# A nanobody against ATP synthase subunit delta

A surface that mixes acidic and oily side chains poses a chemical problem: a binder must cover the hydrocarbon without leaving charges stranded away from water. Here that surface is a largely helical site on ATP synthase subunit delta from Nocardioidaceae.

Target sequence: MRGISAKSLVDVLAAVDAAKGKAGDLGAELFGVVSTLDGAPALRRVLTDPSTEAEAKVGLAKQVFGGQIGADTLTVLNAAVSGRWASMRDLTDGLETAGVAAEVAAADAAGELDALETELFEVERIVRSDADLRQVVSDRGIPADAKGALLASILEGKVTGATLALATQAAAARTGSFEKVLSTFGETVAARRSRLLAEVRVAYDLADAEKTRLAKALAKKYGRDVHLNIVVDPSVVGGIAVSVGDEVVDGTMSTRLEVARRRLAG

Starting nanobody: QVQLVESGGGLVQPGGSLRLSCVDSRSSFINSRTNWYRQAPGKERELVAALIFPGRTKYADSVKGRFTISRDNAKNTVYLQMRDLKPEDTAVYYCNLRIFASGEPDPWGQGTQVTVSS

The two are predicted to dock like this:
């Protein structure tokens, strides 16, 4: 995914990160939205039409999905339909990516990220080693929910809920074969494990745009994605103090951020 | 233990029909491929029909168009509907489960005799 779609995907994934509800429900609900949109080309066309106001697309999305999904999921969906996408396919692929990110974040919050990574590898091996199972999961004529019920029957009690959700979604084979899709999800888990945590102590809370800029600046400095843990502390001298692990970020970075904040306000 | 029980065999004239049944005492076939094999005297056991997944079947060439495999998950029962029976179909018919991703031996039934004679 490139260009304008990649920019919109960043915004969608930021909305997933900001979600405060149950992340497991978020992932499953996003996958449900993707499934509905895959079967509704007229709806996809309207939701990606750049000539339609974002507010109108948000209203339509709420009308169609609002009774079936929670507030966190609707917020992510609103971010998606407010963005620009190079194709209708990029919208639904972006929402699927968001669902995967939500499942991985839920596993991380539950302390299950190592288990998730190991289990995705094991699911791939199980399917690869059984020719009949490979045949079923690769058959595009078999509905994804039937494949999901089969995988649940085999895996129940042996894997985390996130693993089952991702294996079921991989069986839909939207972006490639089951094995390739599952491998891509494993890469998402590995990327999550490599994410750095930054403690950001501020005298007063940061706007979302300021958070995004700080996270990008730190990611550029450290060569990895950075998650911000914001602590509001009125005693902070200089307005902002940032640390990544045991390292305190130098004052040049803090000064650049403060200048950027003033320009946004002005 | 898995206990597969075949029934419905018997003596029939050429051109006749029989319906074989296979009942599993377990609660579900959902994670299994179900198969019918047969073994004629002096021959090796051969696959006759398979239900890999609902709507996905396989048949030996010698029975294609004459035999139909089906499954009723609510009754834990697999059927083999045999039509236009020929003397060459005379054999003991065995039901077999192949449980997906299992490390256990595949369970077999005891078999039911089908005899096609004039």
């Amino acid at each position: 995914m490139r260009g304008i779609s990649a920019k919109s995907l960043v915004d969608v994934l930021a909305a997933v990160d900001a979600a405060k509800g149950k992340a497991g429900d978020l992932g499953a609900e996003l996958f449900g939205v993707v499934s509905t949109l895959d079967g509704a080309p007229a709806l996809r066309r309207v939701l990606t039409d750049p000539s339609t106001e974002a507010e109108a697309k948000v209203g339509l999305a709420k009308q169609v999905f609002g009774g079936q999904i929670g507030a966190d999921t609707l917020t992510v969906l609103n971010a998606a339909v407010s963005g620009r996408w190079a194709s209708m396919r990029d919208l639904t692929d972006g929402l699927e990516t968001a669902g995967v990110a939500a499942e991985v974040a839920a596993a991380d919050a539950a302390g299950e990220l190592d288990a998730l990574e190991t289990e995705l590898f094991e699911v791939e091996r199980i399917v690869r080693s059984d020719a009949d199972l490979r045949q079923v999961v690769s058959d595009r004529g078999i509905p994804a929910d039937a494949k999901g019920a089969l995988l649940a029957s085999i895996l129940e009690g042996k894997v985390t809920g996130a693993t089952l959700a991702l294996a079921t979604q991989a069986a839909a084979a939207r972006t490639g074969s089951f094995e390739k899709v599952l491998s891509t999800f494993g890469e998402t888990v590995a990327a999550r494990r490599s994410r750095l945590l930054a403690e950001v102590r501020v005298a007063y809370d940061l706007a979302d745009a300021e958070k995004t800029r700080l996270a990008k600046a730190l990611a550029k400095k450290y060569g990895r994605d950075v998650h911000l843990n914001i602590v509001v502390d009125p005693s902070v001298v200089g307005g902002i103090a940032v640390s990544v692990g045991d390292e305190v970020v130098d004052g040049t970075m803090s000064t650049r951020l403060e200048v950027a904040r003033r320009r946004l306000a002005g | 233990q898995v206990q597969l029980v075949e029934s419905g065999g018997g003596l029939v004239q050429p051109g006749g029909s029989l319906r074989l049944s296979c009942v599993d005492s377990r609660s579900s076939f959902i994670n299994s491929r179900t198969n019918w094999y047969r073994q004629a005297p002096g021959k090796e056991r051969e696959l006759v029909a398979a239900l890999i997944f609902p709507g996905r079947t396989k048949y030996a060439d010698s029975v294609k168009g004459r035999f139909t495999i089906s499954r009723d998950n609510a009754k834990n029962t697999v059927y083999l509907q045999m039509r236009d029976l020929k003397p060459e179909d005379t054999a003991v018919y065995y039901c077999n489960l192949r449980i997906f991703a299992s490390g256990e031996p595949d369970p077999w039934g005891q078999g039911t005799q089908v005899t096609v004679s004039s």

All structures and binding outcomes here come from calculation, not experiment. Numbering is sequential along each chain, not by an antibody scheme. Substituted residues belong to the binder, and their contact partners to the target. Each trial modifies the baseline, the best design so far.

## The charged and aromatic contacts

Q: What does Phe53→Tyr + Arg56→Ser + Arg98→Trp + Phe100→Trp do? Phe53 lies against target Val136, Ile142, Ala146 and Leu150, Arg56 pairs with Asp139, Arg98 pairs with Asp132, and Phe100 touches Asp132 and Leu150.

A: Predicted affinity is far lower, and no reliable pose emerges. Lost salt bridges or bulkier rings could be responsible.

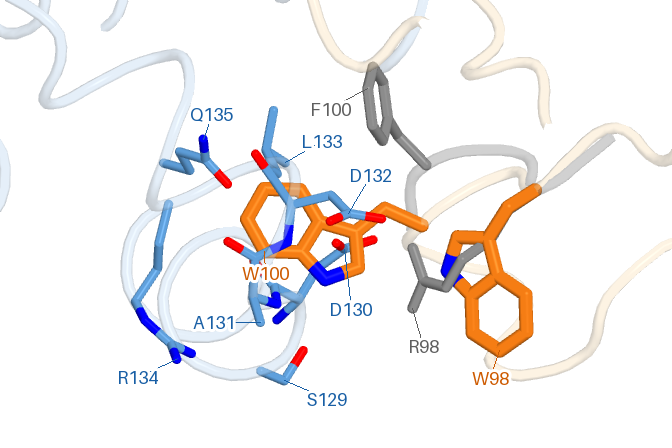
Phe100→Trp and Arg98→Trp near target Asp130, Asp132 and Leu133, with old side chains gray, new ones orange and target residues blue. The close-ups each come from a single predicted structure, whose polar contacts are dashed; the text goes by what most predictions agree on, which may be fewer bonds.

Q: What about Arg33→His + Arg56→Val + Arg98→Thr + Phe100→Gln? Arg33, like Arg98, forms a salt bridge with target Asp132.

A: The variant scores far below the baseline, with no dependable placement. Removing these arginines probably leaves the target's acids poorly compensated, though the ring at 100 also goes.

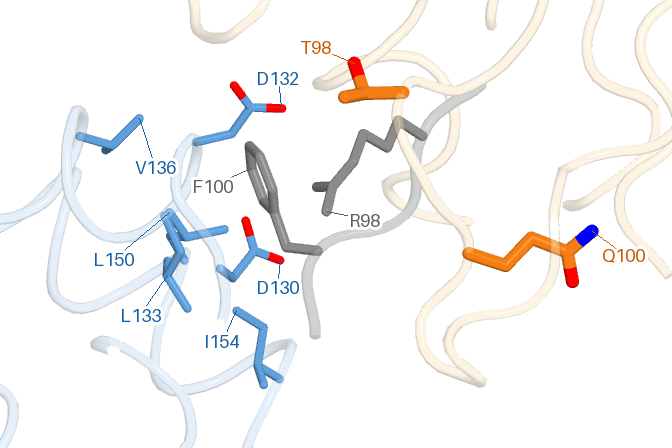
Phe100→Gln and Arg98→Thr near target Asp132 and Leu150.

## CDR3 and its neighbours

Q: How does Ala101→Thr fare? The backbone of Ala101 hydrogen-bonds to target Asp130.

A: It scores far lower, and its pose is uncertain. Threonine branches next to the backbone and may disturb the loop, but no contacts confirm this.

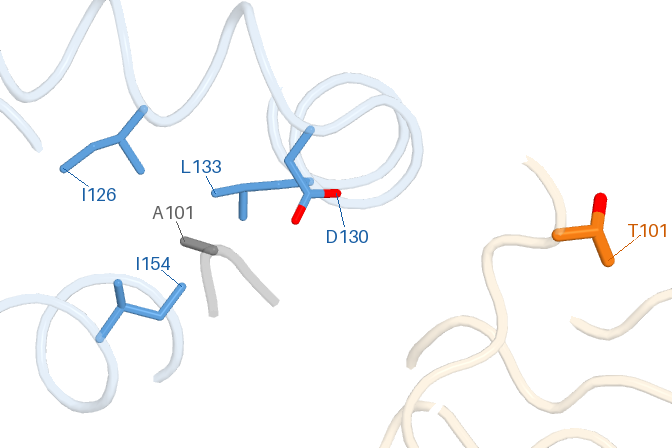
Ala101→Thr near target Ile126 and Asp130.

Q: What follows from Asn31→Ala + Arg56→Trp + Arg98→His + Ala101→Trp? Asn31 only grazes target Leu150, Ser153 and Ile154, while the others contact Asp139, Asp132 and Asp130, respectively.

A: Predicted affinity is higher, and this becomes the baseline. Ala31 rests on target Ser153 and Ile154, while Trp56 hydrogen-bonds to Gln135 and His98 to Asp130. Trp101 covers Ile126, Ile154, Leu155, Lys158 and Val159, with a backbone hydrogen bond to Lys158. Added hydrophobic burial plausibly outweighs the lost salt bridges, though no single substitution can take the credit.

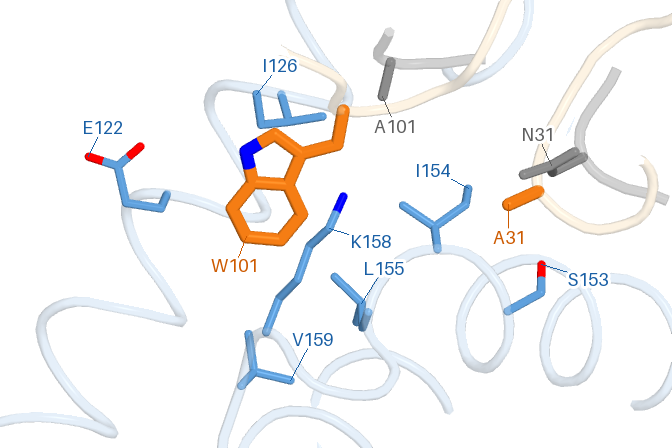
Ala101→Trp and Asn31→Ala near target Ile126, Ile154 and Lys158.

Q: What does Trp101→Tyr do on the target patch running from Ile126 to Val159?

A: The design scores below the baseline. Tyrosine keeps target Ile126, Ile154 and Lys158 but loses Leu155, Val159 and the backbone hydrogen bond. Its smaller ring apparently covers too little.

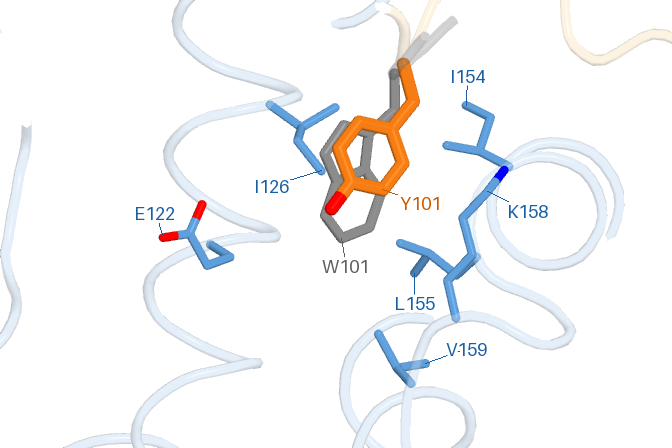
Trp101→Tyr near target Ile126, Leu155 and Val159.

## CDR1 and the aspartates

Q: How does Ile30→Val + Arg33→Met + Phe53→Ala + Phe100→Ile compare? Ile30 touches and backbone-bonds to target Ser153, Arg33 pairs with Asp132, Phe53 meets Val136, Ile142 and Ala146, and Phe100 now spans Asp130, Asp132, Leu133, Leu150 and Ile154.

A: Predicted affinity is much lower, without a credible pose. Charge and packing surface disappear together, so either could matter.

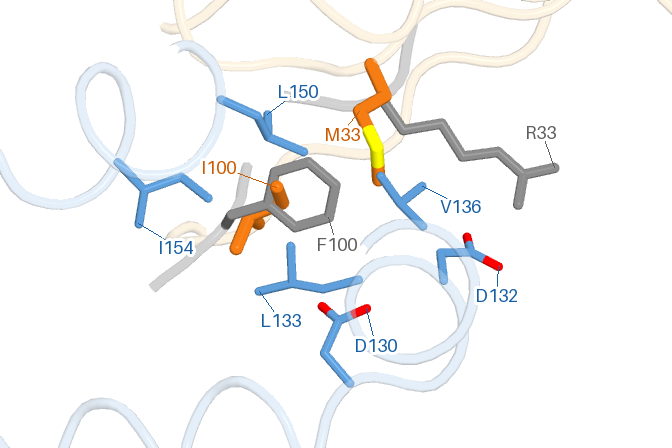
Phe100→Ile and Arg33→Met near target Asp132 and Leu150.

Q: What happens with Arg33→Tyr alone, at the salt bridge to target Asp132?

A: It scores far below the baseline and cannot be placed reliably. Tyrosine can donate a hydrogen bond but lacks the positive charge that likely suits this acid.

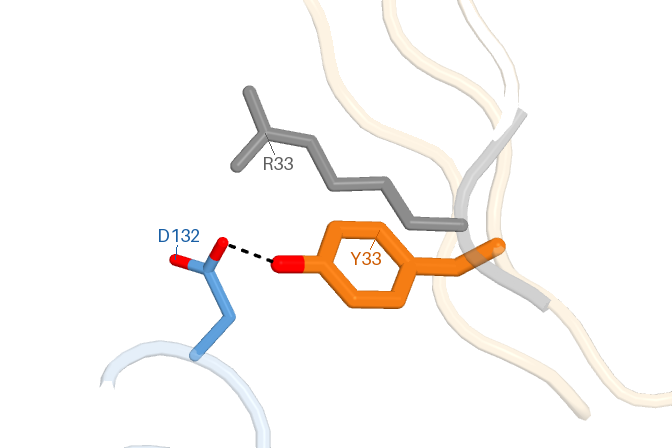
Arg33→Tyr beside target Asp132.

Q: And Arg33→Lys, at that same salt bridge?

A: Predicted affinity is essentially unchanged, and the baseline keeps arginine. Lys33 pairs with target Asp130 and Asp132, and binder Lys58 also reaches Asp132, while His98 loses its hydrogen bond and packing shifts elsewhere. Charge seems to matter more here than arginine's shape.

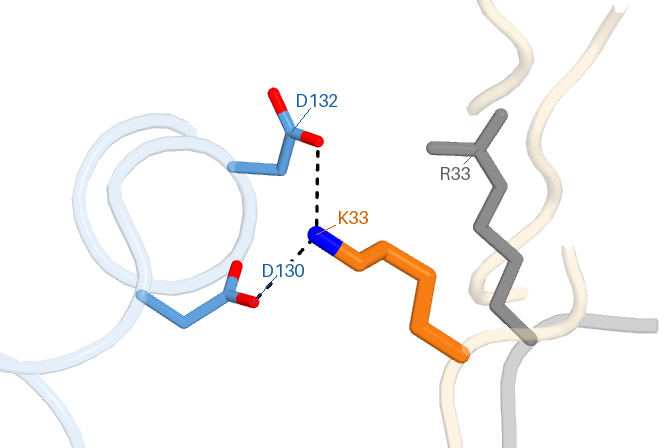
Arg33→Lys beside target Asp130 and Asp132.

Q: What comes of Ile30→Leu + Ile52→Ser + Trp56→Phe + His98→Arg? Ile52 touches target Leu150, and the others hydrogen-bond to Ser153, Gln135 and Asp130, respectively.

A: The result scores far lower, with no trustworthy pose. Serine offers less hydrocarbon and phenylalanine lacks tryptophan's NH donor, but the cause is unresolved.

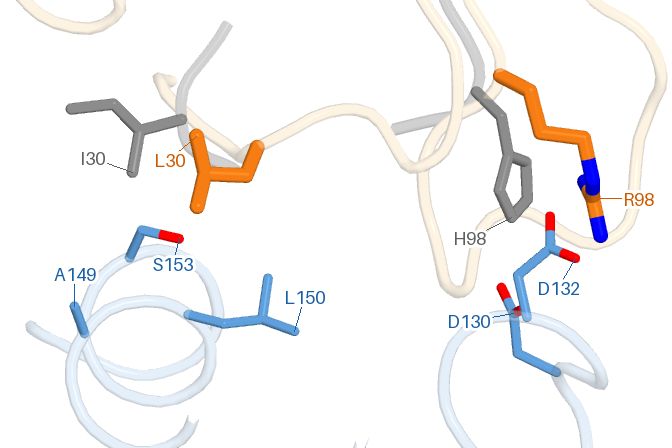
Ile30→Leu and His98→Arg near target Ser153 and Asp130.

## The hydrophobic surface opposite CDR3

Q: What is the effect of Phe100→Ile, where the ring lies against target Leu133, Leu150, Ile154 and the neighbouring aspartates?

A: Predicted affinity is far lower, and the pose becomes unreliable. Isoleucine is also oily, which suggests that the ring's size or flatness matters.

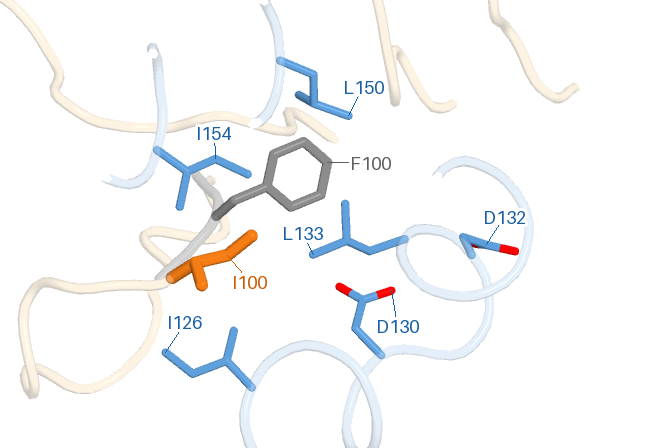
Phe100→Ile near target Leu133, Leu150 and Ile154.

Q: How about Ala31→Ser + Ile52→Tyr + Lys58→Tyr + Phe100→Leu? Ala31 meets target Ser153 and Ile154, Ile52 and Phe100 share Leu150, and Lys58 only brushes Gln135.

A: This scores far below the baseline, without a settled pose. Losing the ring at 100 may contribute, but is not isolated here.

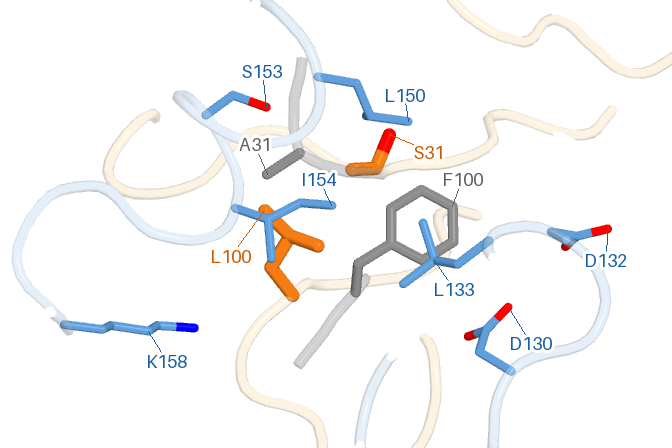
Phe100→Leu and Ala31→Ser near target Leu150, Ser153 and Ile154.

Q: What does Ala31→Asn + Trp56→Arg + His98→Arg + Trp101→Leu give? These residues contact target Ser153, Gln135, Asp130 and the Ile126 patch, respectively.

A: Predicted affinity is much lower, and no convincing complex appears. Positions 31, 56 and 98 revert to their starting residues, and leucine probably cannot match tryptophan's coverage.

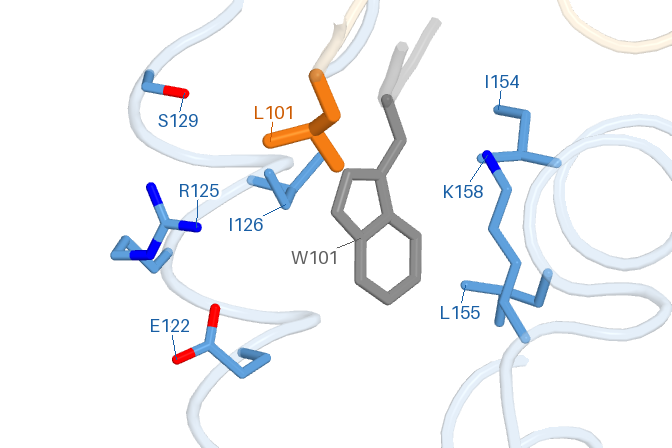
Trp101→Leu near target Ile126, Ile154 and Leu155.

Q: How does Trp101→Gln fare, where the ring covers target Ile126, Ile154, Leu155, Lys158 and Val159?

A: It scores far below the baseline. Glutamine keeps only the contact with target Ile126. A flexible polar amide seems ill suited to this mostly oily patch.

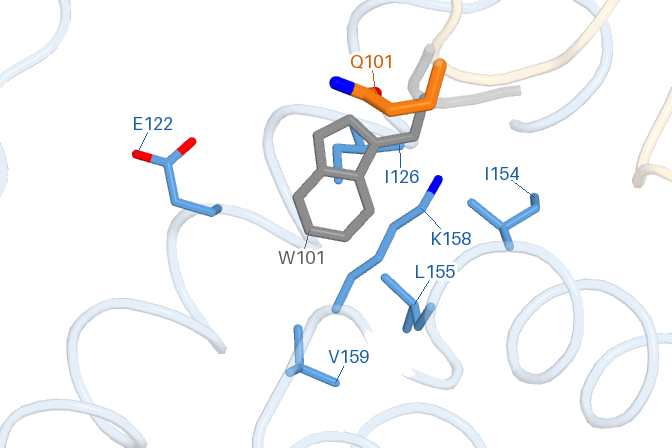
Trp101→Gln near target Ile126, Ile154 and Val159.

Q: What results from Ala31→Val + Arg33→Lys + Trp56→Phe + Phe100→Ala? The old residues meet target Ser153, Asp132, Gln135 and Leu150, respectively, among others.

A: Far lower predicted affinity, with the placement in doubt. Lys33 alone is tolerated, so suspicion falls on the others, especially the missing ring at 100.

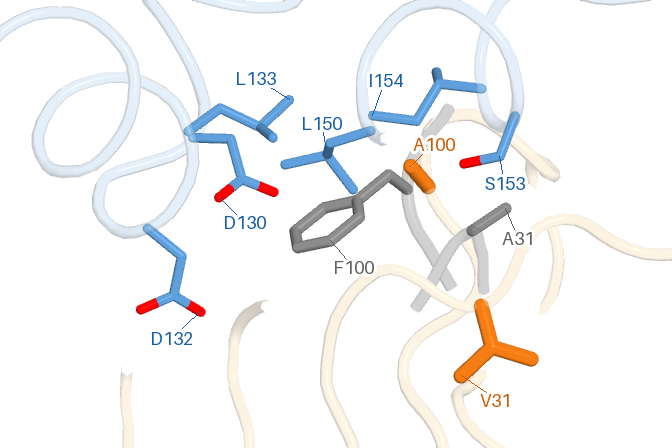
Phe100→Ala and Ala31→Val near target Leu150, Ser153 and Ile154.

## CDR2 and its surroundings

Q: What does Phe53→Val do, where the ring touches target Val136, Ile142 and Ala146?

A: The design scores above the baseline and replaces it. Val53 meets target Ile142 and Leu150, while binder Ile52 and Trp56 gain contact with Val136. The compact side chain may let its neighbours settle closer.

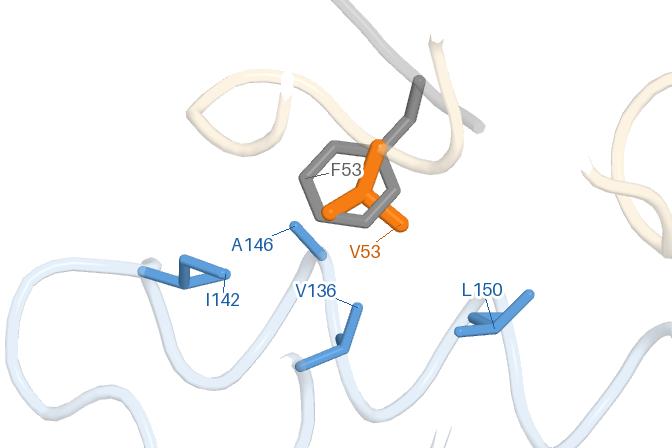
Phe53→Val near target Val136, Ile142 and Leu150.

Q: What about Ala31→Asn + Val53→Tyr + Trp56→Arg + Trp101→Leu? Ala31 and Trp101 share target Ile154, Val53 and Trp56 share Ile142, and Trp56 still hydrogen-bonds to Gln135.

A: Predicted affinity is far lower, with no reliable pose. Losing both tryptophans and restoring bulk at 53 are plausible but inseparable causes.

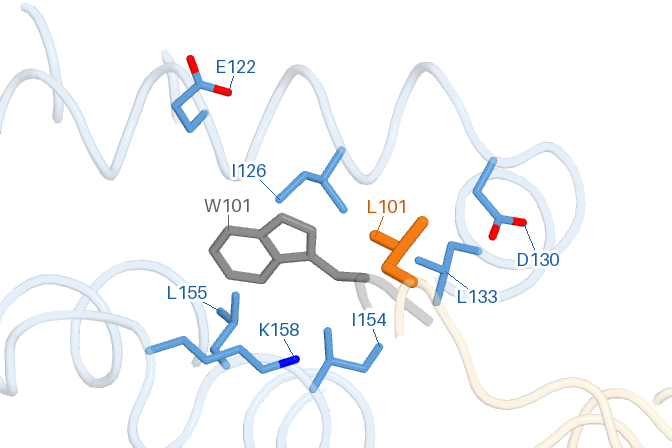
Trp101→Leu near target Ile126, Leu155 and Lys158.

## What the target wants

The best design carries Asn31→Ala + Phe53→Val + Arg56→Trp + Arg98→His + Ala101→Trp. It scores far above the start, and its modelled interface is moderately confident.

Final nanobody: QVQLVESGGGLVQPGGSLRLSCVDSRSSFIASRTNWYRQAPGKERELVAALIVPGWTKYADSVKGRFTISRDNAKNTVYLQMRDLKPEDTAVYYCNLHIFWSGEPDPWGQGTQVTVSS

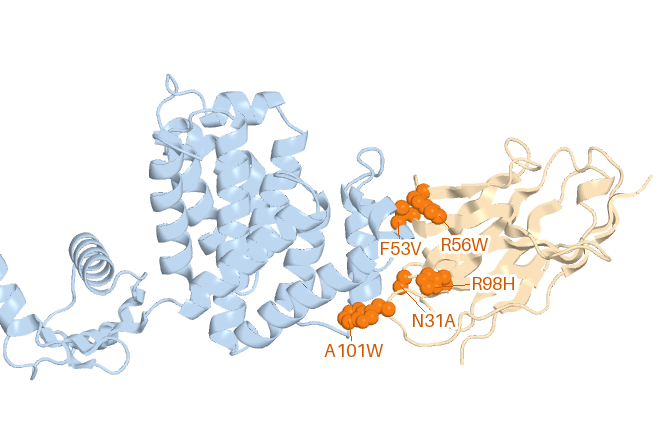
The final complex, with the target pale blue, the binder pale orange and side chains that differ from the start as orange spheres.

The predictions favor a positive charge at binder position 33, arginine or lysine, facing target Asp132. They favor phenylalanine at 100 against Leu133, Leu150 and Ile154, tryptophan at 101 across the Ile126 patch, and compact valine at 53 beside Ile142. Binder Ile30, Ala31, Ile52, Trp56 and His98 complete the interface, though none is tested alone.

They disfavor losing the charge at 33, replacing the ring at 100, and putting smaller or more polar side chains in place of Trp101.